Design review of a minibinder against a CesT family chaperone

One leucine stands out at this site on the target, a CesT family type III secretion system chaperone from Alphaproteobacteria. It lies on a strand, and in the starting model its backbone paired with a strand of the 91-residue minibinder while the binder's first helix covered its side chain. All structures and binding outcomes here were computed, and none was measured.

Target sequence: MFFDDLLARFGESLGMQDLCFDERDRCEFEFERLGHLQLEKKEDHLSVALSQTYDRFNPSMASKALAQSHFNSIFRYPVRAGLSKDERLVFFVQLDQSQADLSILEQVLDELSERFRQLAA

Starting binder: RILKIKVKLYNDDFYYFEILNAEGVEEEELSIAAALFLKLAEKLEEVMEEEEEEEEEEEIIEADAEPIETLADMVQEALKNNPVVTIELPV

The predicted pose of the binder on its target:
């Protein structure tokens, strides 16, 4: 399957062997500095989601995240902001099969990481 | 102005927002949407599940002067019956 091969190649670039999606079509990574990465197959799309904990007592954090999610984004793929339980902020992108390759996946990861760095500024 | 905001729940994991008419919006104009965003995240821990699969329905909520808690309750309830909720939020 196309996304399975892409995941395997992504894993190899990180020094990981035999990465595959689980029974729920998900693969998750915990990075020391980048945070939690989740990849998920959904039919013809790959969802790329990066999440980090945030300080819920920072009153401007949610506003800044929303401001970065769509209308002021200069990225090729729409970046969406989400909030999960346990005080985690999520930025994610959905890629269709025609868009997804290893280079694009790496660019997306870099962009999502940058969104978190901009919030911390 | 009136912001049109789509709210969705991703896999019961997190809420996310799409601002449909965002051109020229200042960060200050997002304060109510941000408050709703945070309140929904708090309520996510209280949501057990929604075993009710629903028909094809989009619900629109007009948020005229509603308290944030009330808006969050309305959105959460609407998402039980619809995969997407649109909020029209005066700012």
């Amino acid at each position: 399957m196309f996304f399975d091969d892409l995941l395997a190649r992504f894993g190899e670039s990180l020094g990981m062997q035999d990465l595959c999606f689980d029974e729920r079509d998900r693969c998750e990574f915990e990075f020391e500095r980048l945070g939690h990465l989740q990849l998920e197959k959904k039919e013809d799309h790959l969802s790329v989601a990066l999440s980090q904990t945030y300080d819920r007592f920072n009153p401007s954090m949610a506003s800044k995240a929303l401001a970065q999610s769509h209308f002021n984004s200069i990225f090729r793929y729409p970046v969406r902001a989400g909030l999960s339980k346990d005080e985690r902020l999520v930025f994610f992108v959905q890629l269709d099969q025609s868009q997804a390759d290893l280079s694009i996946l790496e660019q997306v990861l870099d962009e999502l990481s940058e969104r978190f760095r901009q919030l911390a500024a | 102005r009136i912001l049109k905001i789509k709210v969705k729940l991703y896999n019961d994991d997190f809420y996310y927002f799409e601002i449909l008419n965002a051109e020229g919006v200042e960060e200050e104009e997002l304060s109510i949407a941000a408050a709703l965003f945070l309140k929904l995240a708090e309520k996510l821990e209280e949501v057990m599940e929604e075993e009710e699969e629903e028909e094809e329905e989009e619900e629109i909520i007009e948020a005229d002067a509603e308290p944030i808690e009330t808006l969050a309750d309305m959105v959460q309830e609407a998402l039980k019956n619809n995969p997407v909720v649109t909020i029209e939020l005066p700012v």

That leucine was the target's Leu83. Beside it, the binder's second strand ran past target Phe92 and Arg80 toward Phe71, and the loop before that strand met target Arg26, Glu40 and Lys42. A script chose the swaps, making each step on the running best.

Step 1 was I19Y, in the binder's second strand, where Ile19 had rested against target Phe71. The predicted effect was neutral, and the starting design remained the running best. The tyrosine also reached target Leu66 and His70, but binder Ala22 lost Phe71, so the larger ring may merely have redistributed the packing.

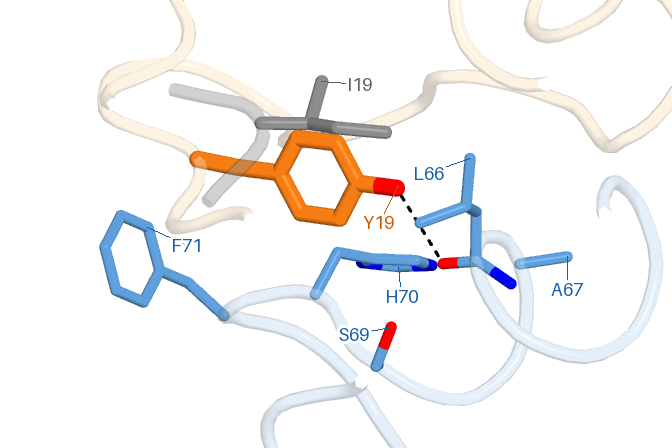
I19Y beside target Leu66, His70 and Phe71, with the old side chain gray, the new one orange and target residues blue, as in all the close-ups. The close-ups each come from a single predicted structure, whose polar contacts are dashed; the description keeps to bonds found in a majority of the models.

Step 2 combined Y16F and A22K. The binder's strand residue Tyr16 had lain against target Arg80 and Phe92, and its loop residue Ala22 against Phe71. The pair was predicted to be harmless, with no gain, and was not kept. Phenylalanine held both of the tyrosine's partners, suggesting that the ring mattered more than the hydroxyl, while the lysine only grazed Phe71.

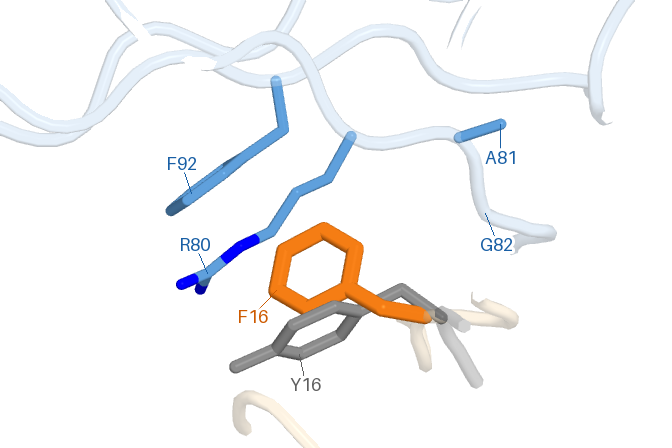
Y16F with target Arg80, Ala81, Gly82 and Phe92.

Step 3, G24P, changed a binder loop glycine that had no stable contact with the target. This design was expected to be a stronger binder and became the running best. The proline made no steady contact either, but it may have stiffened the approach to the first helix. Farther away, binder Tyr10 exchanged its hydrogen bond to target Glu40 for a backbone bond to Lys42 and packed against Ser47 and Phe92.

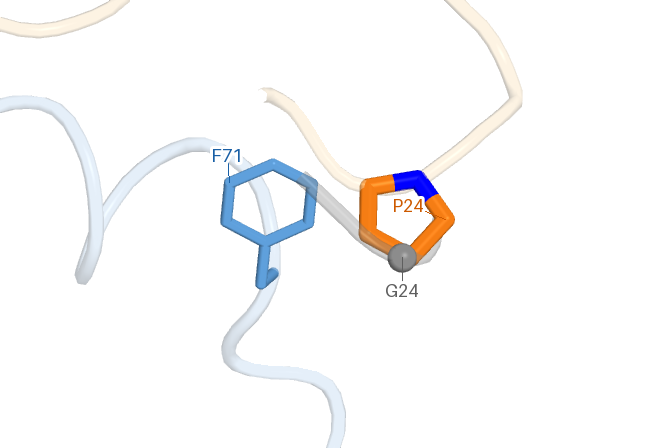
G24P near target Phe71.

Step 4 brought F17M and N82G. In the running best, the binder's Phe17 paired with target Ala81 through the backbone alone, and its loop residue Asn82 had no lasting target contact. The variant was predicted to bind better, and both swaps were carried forward. Methionine kept the strand pairing and packed against target Leu66, while binder Phe37 gained Ala81. A flexible side chain may have let this nonpolar patch settle, although Gly82, still off the interface, could have contributed.

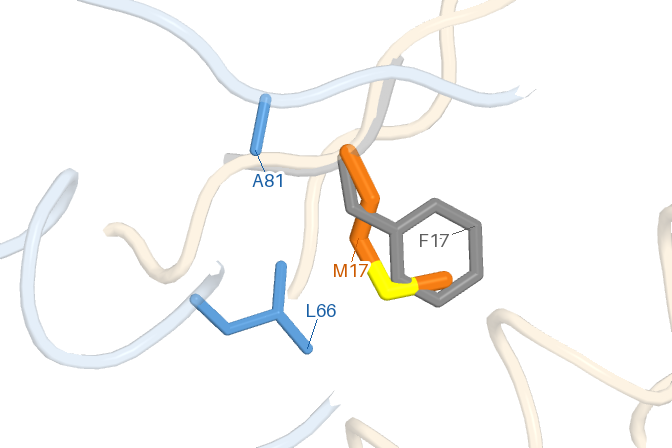
F17M with target Leu66 and Ala81.

Step 5 paired Y10Q with E55G, both in binder loops. Tyr10 had packed against target Lys42, Ser47, Phe92 and Gln94, hydrogen bonding to Ser47 and Gln94 and, through its backbone, to Lys42; Glu55 had no steady partner. The predicted effect was positive, and this became the running best. Glutamine retained only the Lys42 bond and the Phe92 packing, and Gly55 made no stable contact. Along the binder's helix, however, Phe37 reached target Leu89, Glu45 packed against Lys85, and Glu49 formed a salt bridge to that lysine. Better seating of the helix may explain the gain, but neither swap was tested alone.

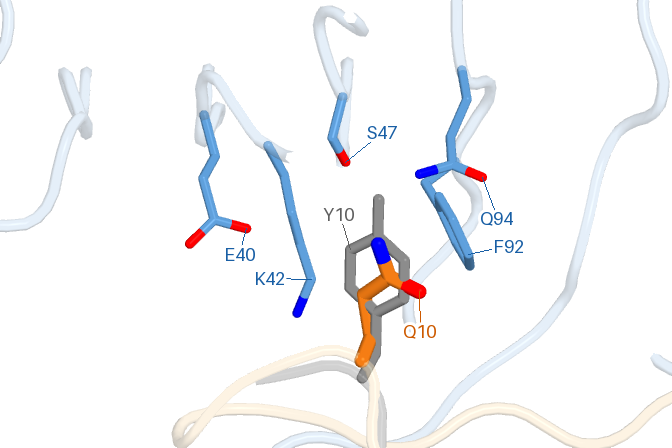
Y10Q among target Glu40, Lys42, Ser47, Phe92 and Gln94.

Step 6 was A34N, where the binder's helix had set a small alanine against target Ala62 and Ser63. The swap was predicted to be harmful and was dropped. Asparagine hydrogen bonded to the Ser63 backbone but gave up Ala62, and binder Leu30 lost target Ser63 and Ala67. The larger, polar side chain probably disturbed the close fit between the helices.

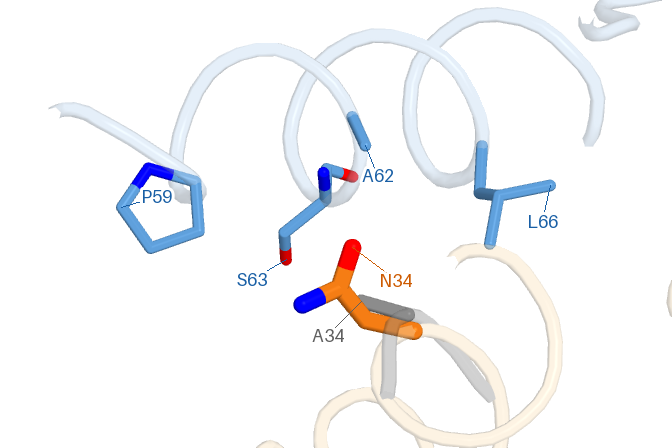
A34N facing target Pro59, Ala62, Ser63 and Leu66.

Step 7, L38F, lay one turn along, where binder Leu38 had touched target Tyr54, Pro59 and Ala62. The result was expected to be a weaker binder, so leucine stayed. Phenylalanine kept those partners and added target Arg56 and Asn58. The contacts do not explain the loss, though the rigid ring may have been an awkward fit.

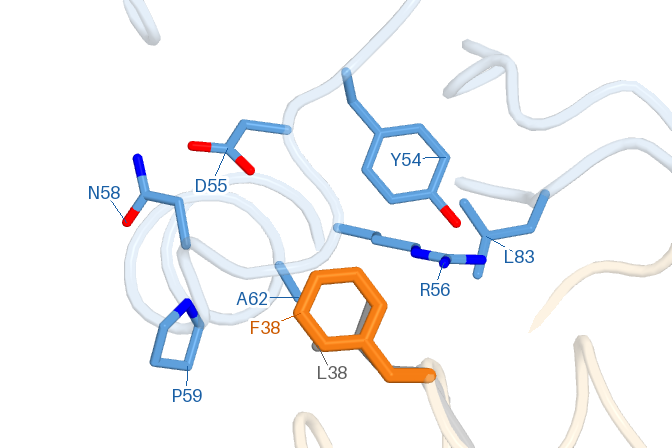
L38F with target Tyr54, Arg56, Asn58, Pro59 and Ala62.

Step 8 made D13P and Y15F. Binder Asp13, in the loop before the second strand, had hydrogen bonded to target Gln38 and paired backbones with Lys85, close to the like-charged Asp86. Binder Tyr15 had both paired with and packed against target Leu83. This design was predicted to bind worse and was set aside. Phe15 preserved the Leu83 contacts, whereas Pro13 only brushed target Ser84 and Lys85, and binder Gln10 lost Lys42 and Phe92. Proline, having neither a backbone NH nor a polar side chain, was the likelier cause.

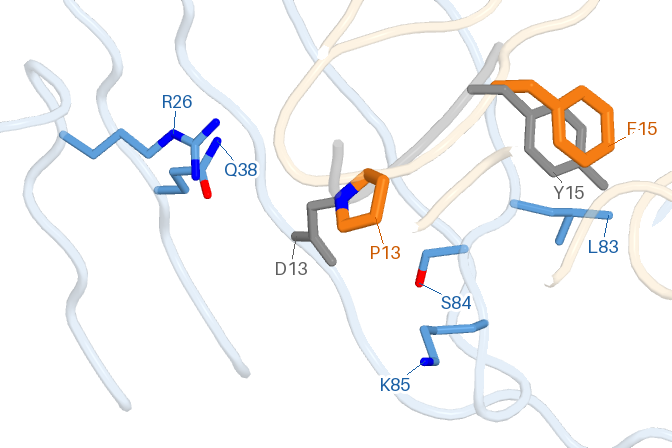
D13P and Y15F near target Arg26, Gln38, Leu83, Ser84 and Lys85.

Step 9 introduced I5L and S31E. Ile5, in the binder's first strand, had no steady target contact, and Ser31, in its first helix, had only skimmed target Ser63. Predicted binding was essentially unchanged, and neither swap was retained. Neither new residue engaged the target, consistent with both positions lying outside the core of the interface.

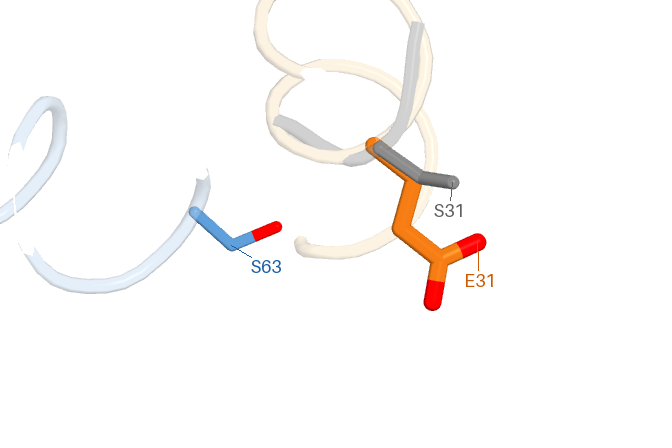
S31E near target Ser63.

Step 10 changed the binder's second helix with T70A and M74R, where neither original residue had a stable target contact. The variant was predicted to bind about as well, and the running best stood. The replacements also stayed clear of the target, which probably explains why even an added charge mattered little.

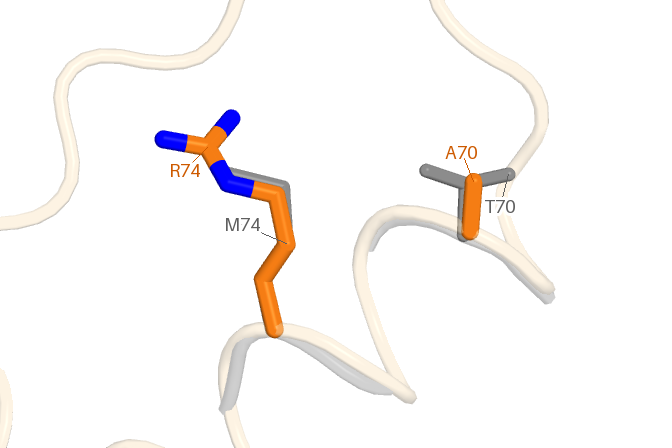
T70A and M74R, with no target residue close enough to draw.

Step 11 combined E18W and L30K. The binder's strand residue Glu18 had packed and formed a salt bridge with target Arg80, and its helix residue Leu30 had lain against Ser63, Leu66 and Ala67. The predicted effect was strongly negative, and the pair was discarded. The complex could not be modelled with confidence, leaving no new contacts to read. Removing a charge pair and pushing lysine into a largely nonpolar patch were both plausible causes.

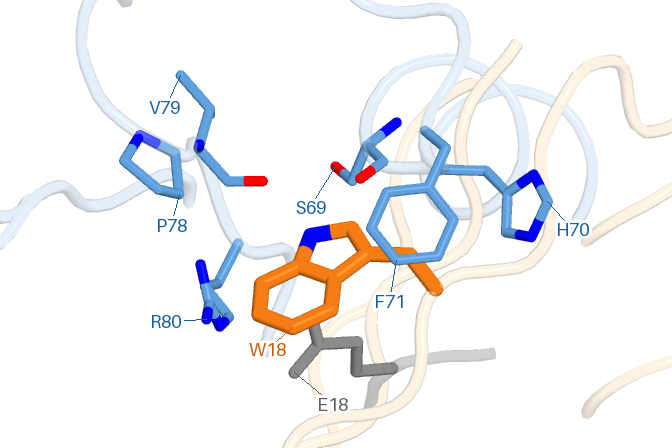
E18W, laid onto the earlier design's pose, near target His70, Phe71 and Arg80.

Step 12 joined L38F to A41V in the binder's first helix. Leu38 had contacted target Tyr54, Pro59 and Ala62, while Ala41 had lightly touched Tyr54 and Leu83. The design was expected to be a much weaker binder and was not kept. This time Phe38 met Tyr54 and Leu83 but missed Pro59 and Ala62, and Val41 only grazed Leu83. Binder Tyr15 lost its packing on Leu83, and binder Ile19 its backbone bond to target His70. Since L38F alone had cost less, valine apparently added to the damage, perhaps by crowding the helix.

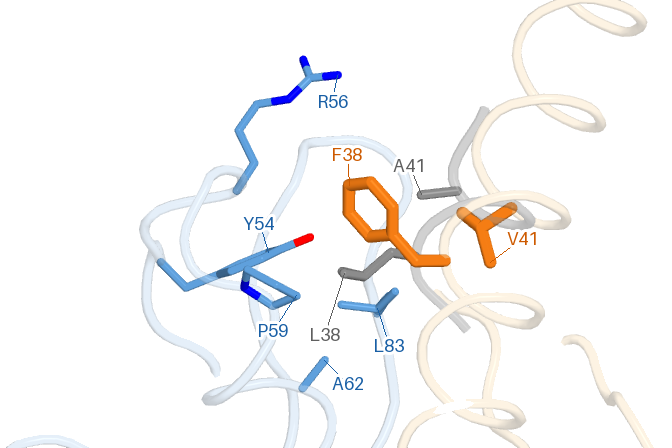
L38F and A41V with target Tyr54, Pro59, Ala62 and Leu83.

Step 13 made E18D and F37L. Binder Glu18 had held target Arg80, and the binder's helix residue Phe37 had spanned target Leu66, Ala81, Gly82, Leu83 and Leu89. The swaps were predicted to be very harmful and were dropped. Aspartate preserved the salt bridge and packing with Arg80, but leucine reached only Gly82 and Leu83. An underfilled hydrophobic patch was the likelier explanation, although F37L was not tested separately.

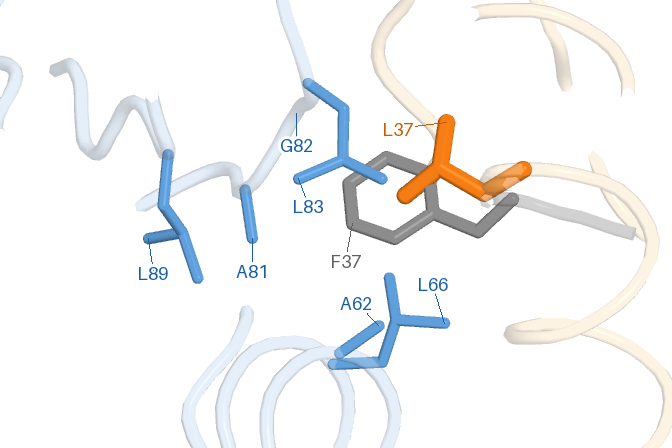
F37L among target Leu66, Ala81, Gly82, Leu83 and Leu89.

Step 14 was M17E with A41G. Binder Met17 had packed against target Leu66 and paired with the Ala81 backbone, and binder Ala41 had made only glancing contact with Tyr54 and Leu83. The predicted effect was negligible, leaving the running best in place. Glutamate kept both of methionine's contacts, and glycine had no steady partner. Position 17 thus seemed to need no particular side-chain chemistry, with the backbone pairing common to every residue tried.

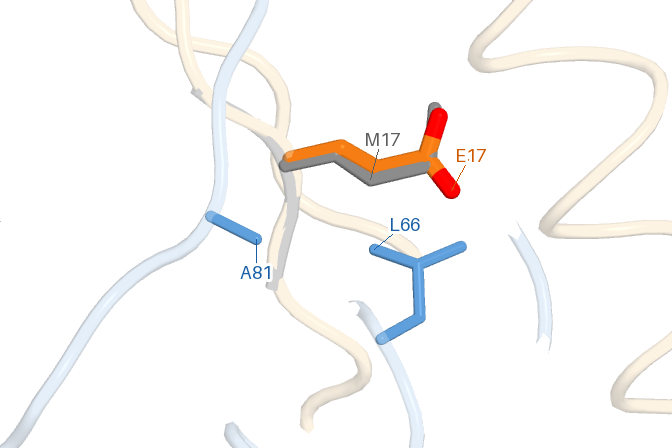
M17E beside target Leu66 and Ala81.

Step 15 paired D13S with E49D. Binder Asp13 had bonded to target Gln38 and the Lys85 backbone, and the binder's helix residue Glu49 had formed a salt bridge with Lys85. Both swaps together were predicted to be harmless but no help, and were not adopted. Serine kept the hydrogen bonds, and Asp49 the salt bridge. Removing the charge near target Asp86 brought no evident benefit, so that repulsion was probably minor.

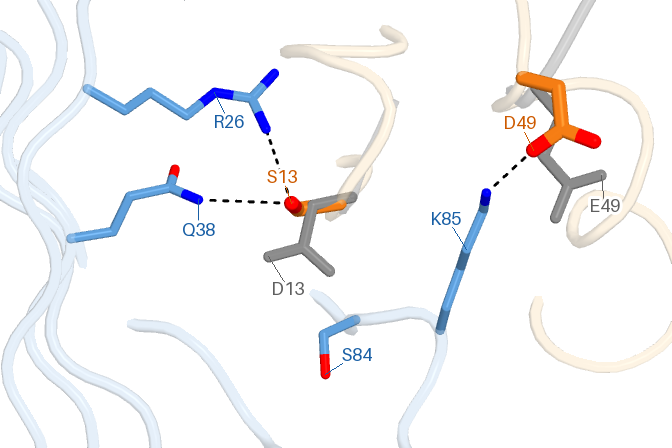
D13S and E49D with target Arg26, Gln38, Ser84 and Lys85.

Step 16 tried D13E with E49D, again replacing the binder aspartate that bonded to target Gln38 and Lys85 and the glutamate that bridged to Lys85. This variant was predicted to bind far worse and was discarded. Glu13 formed a salt bridge with target Arg26 but abandoned Gln38 and the Lys85 backbone. Binder Asp49 lost its bridge, and binder Gln10 lost Lys42 and Phe92. Only position 13 differed from the previous step, which pointed to glutamate, whose extra length probably drew the loop out of place.

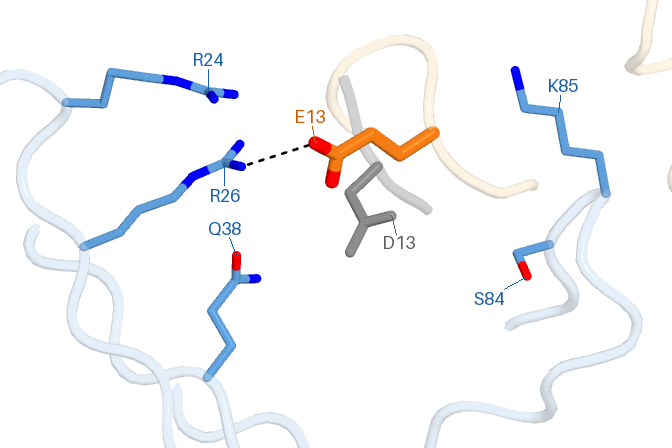
D13E near target Arg26, Gln38, Ser84 and Lys85.

The best design overall came from step 5 and carried Y10Q, F17M, G24P, E55G and N82G. It was expected to be a much stronger binder than the start, and its interface was modelled with confidence.

Final binder: RILKIKVKLQNDDFYYMEILNAEPVEEEELSIAAALFLKLAEKLEEVMEEEEEEGEEEEIIEADAEPIETLADMVQEALKNGPVVTIELPV

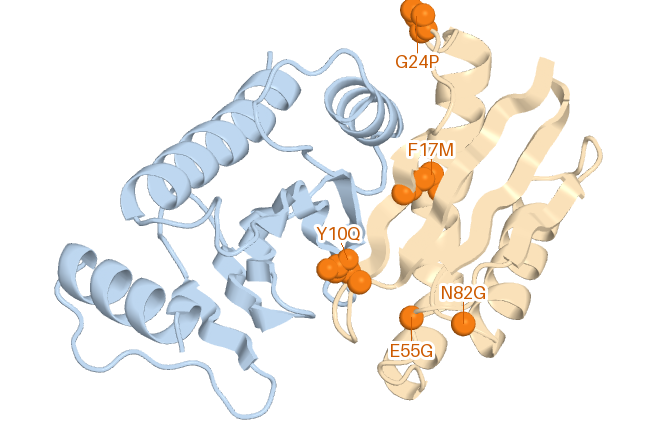
The final complex, with the target pale blue, the binder pale orange and side chains that differ from the start as orange spheres.

The predictions favored a binder that pairs its backbone with target Lys85, Leu83 and Ala81 through positions 13, 15 and 17. Position 13 suited a short polar residue, aspartate or serine, able to reach target Gln38, while position 17 was permissive. The favored designs had aromatic rings at binder positions 14 and 16 against target Phe92, and acids at 18 and 49 facing Arg80 and Lys85, though none of these was tested alone. In the binder's helix, they had leucine at 30, alanine at 34, phenylalanine at 37 across the patch around target Leu83, leucine at 38 and a small residue at 41. Away from the core, the models favored proline at binder position 24 and, as a pair, glutamine at 10 with glycine at 55.

The clearest things to avoid, by these predictions, were extra bulk at binder positions 34 and 38 and glutamate at 13. Paired swaps also cast suspicion on proline at 13, tryptophan at 18, lysine at 30, leucine at 37 and valine at 41. New contacts did not ensure better predicted binding, particularly when they came at the cost of the strand pairing or the close fit of the helix.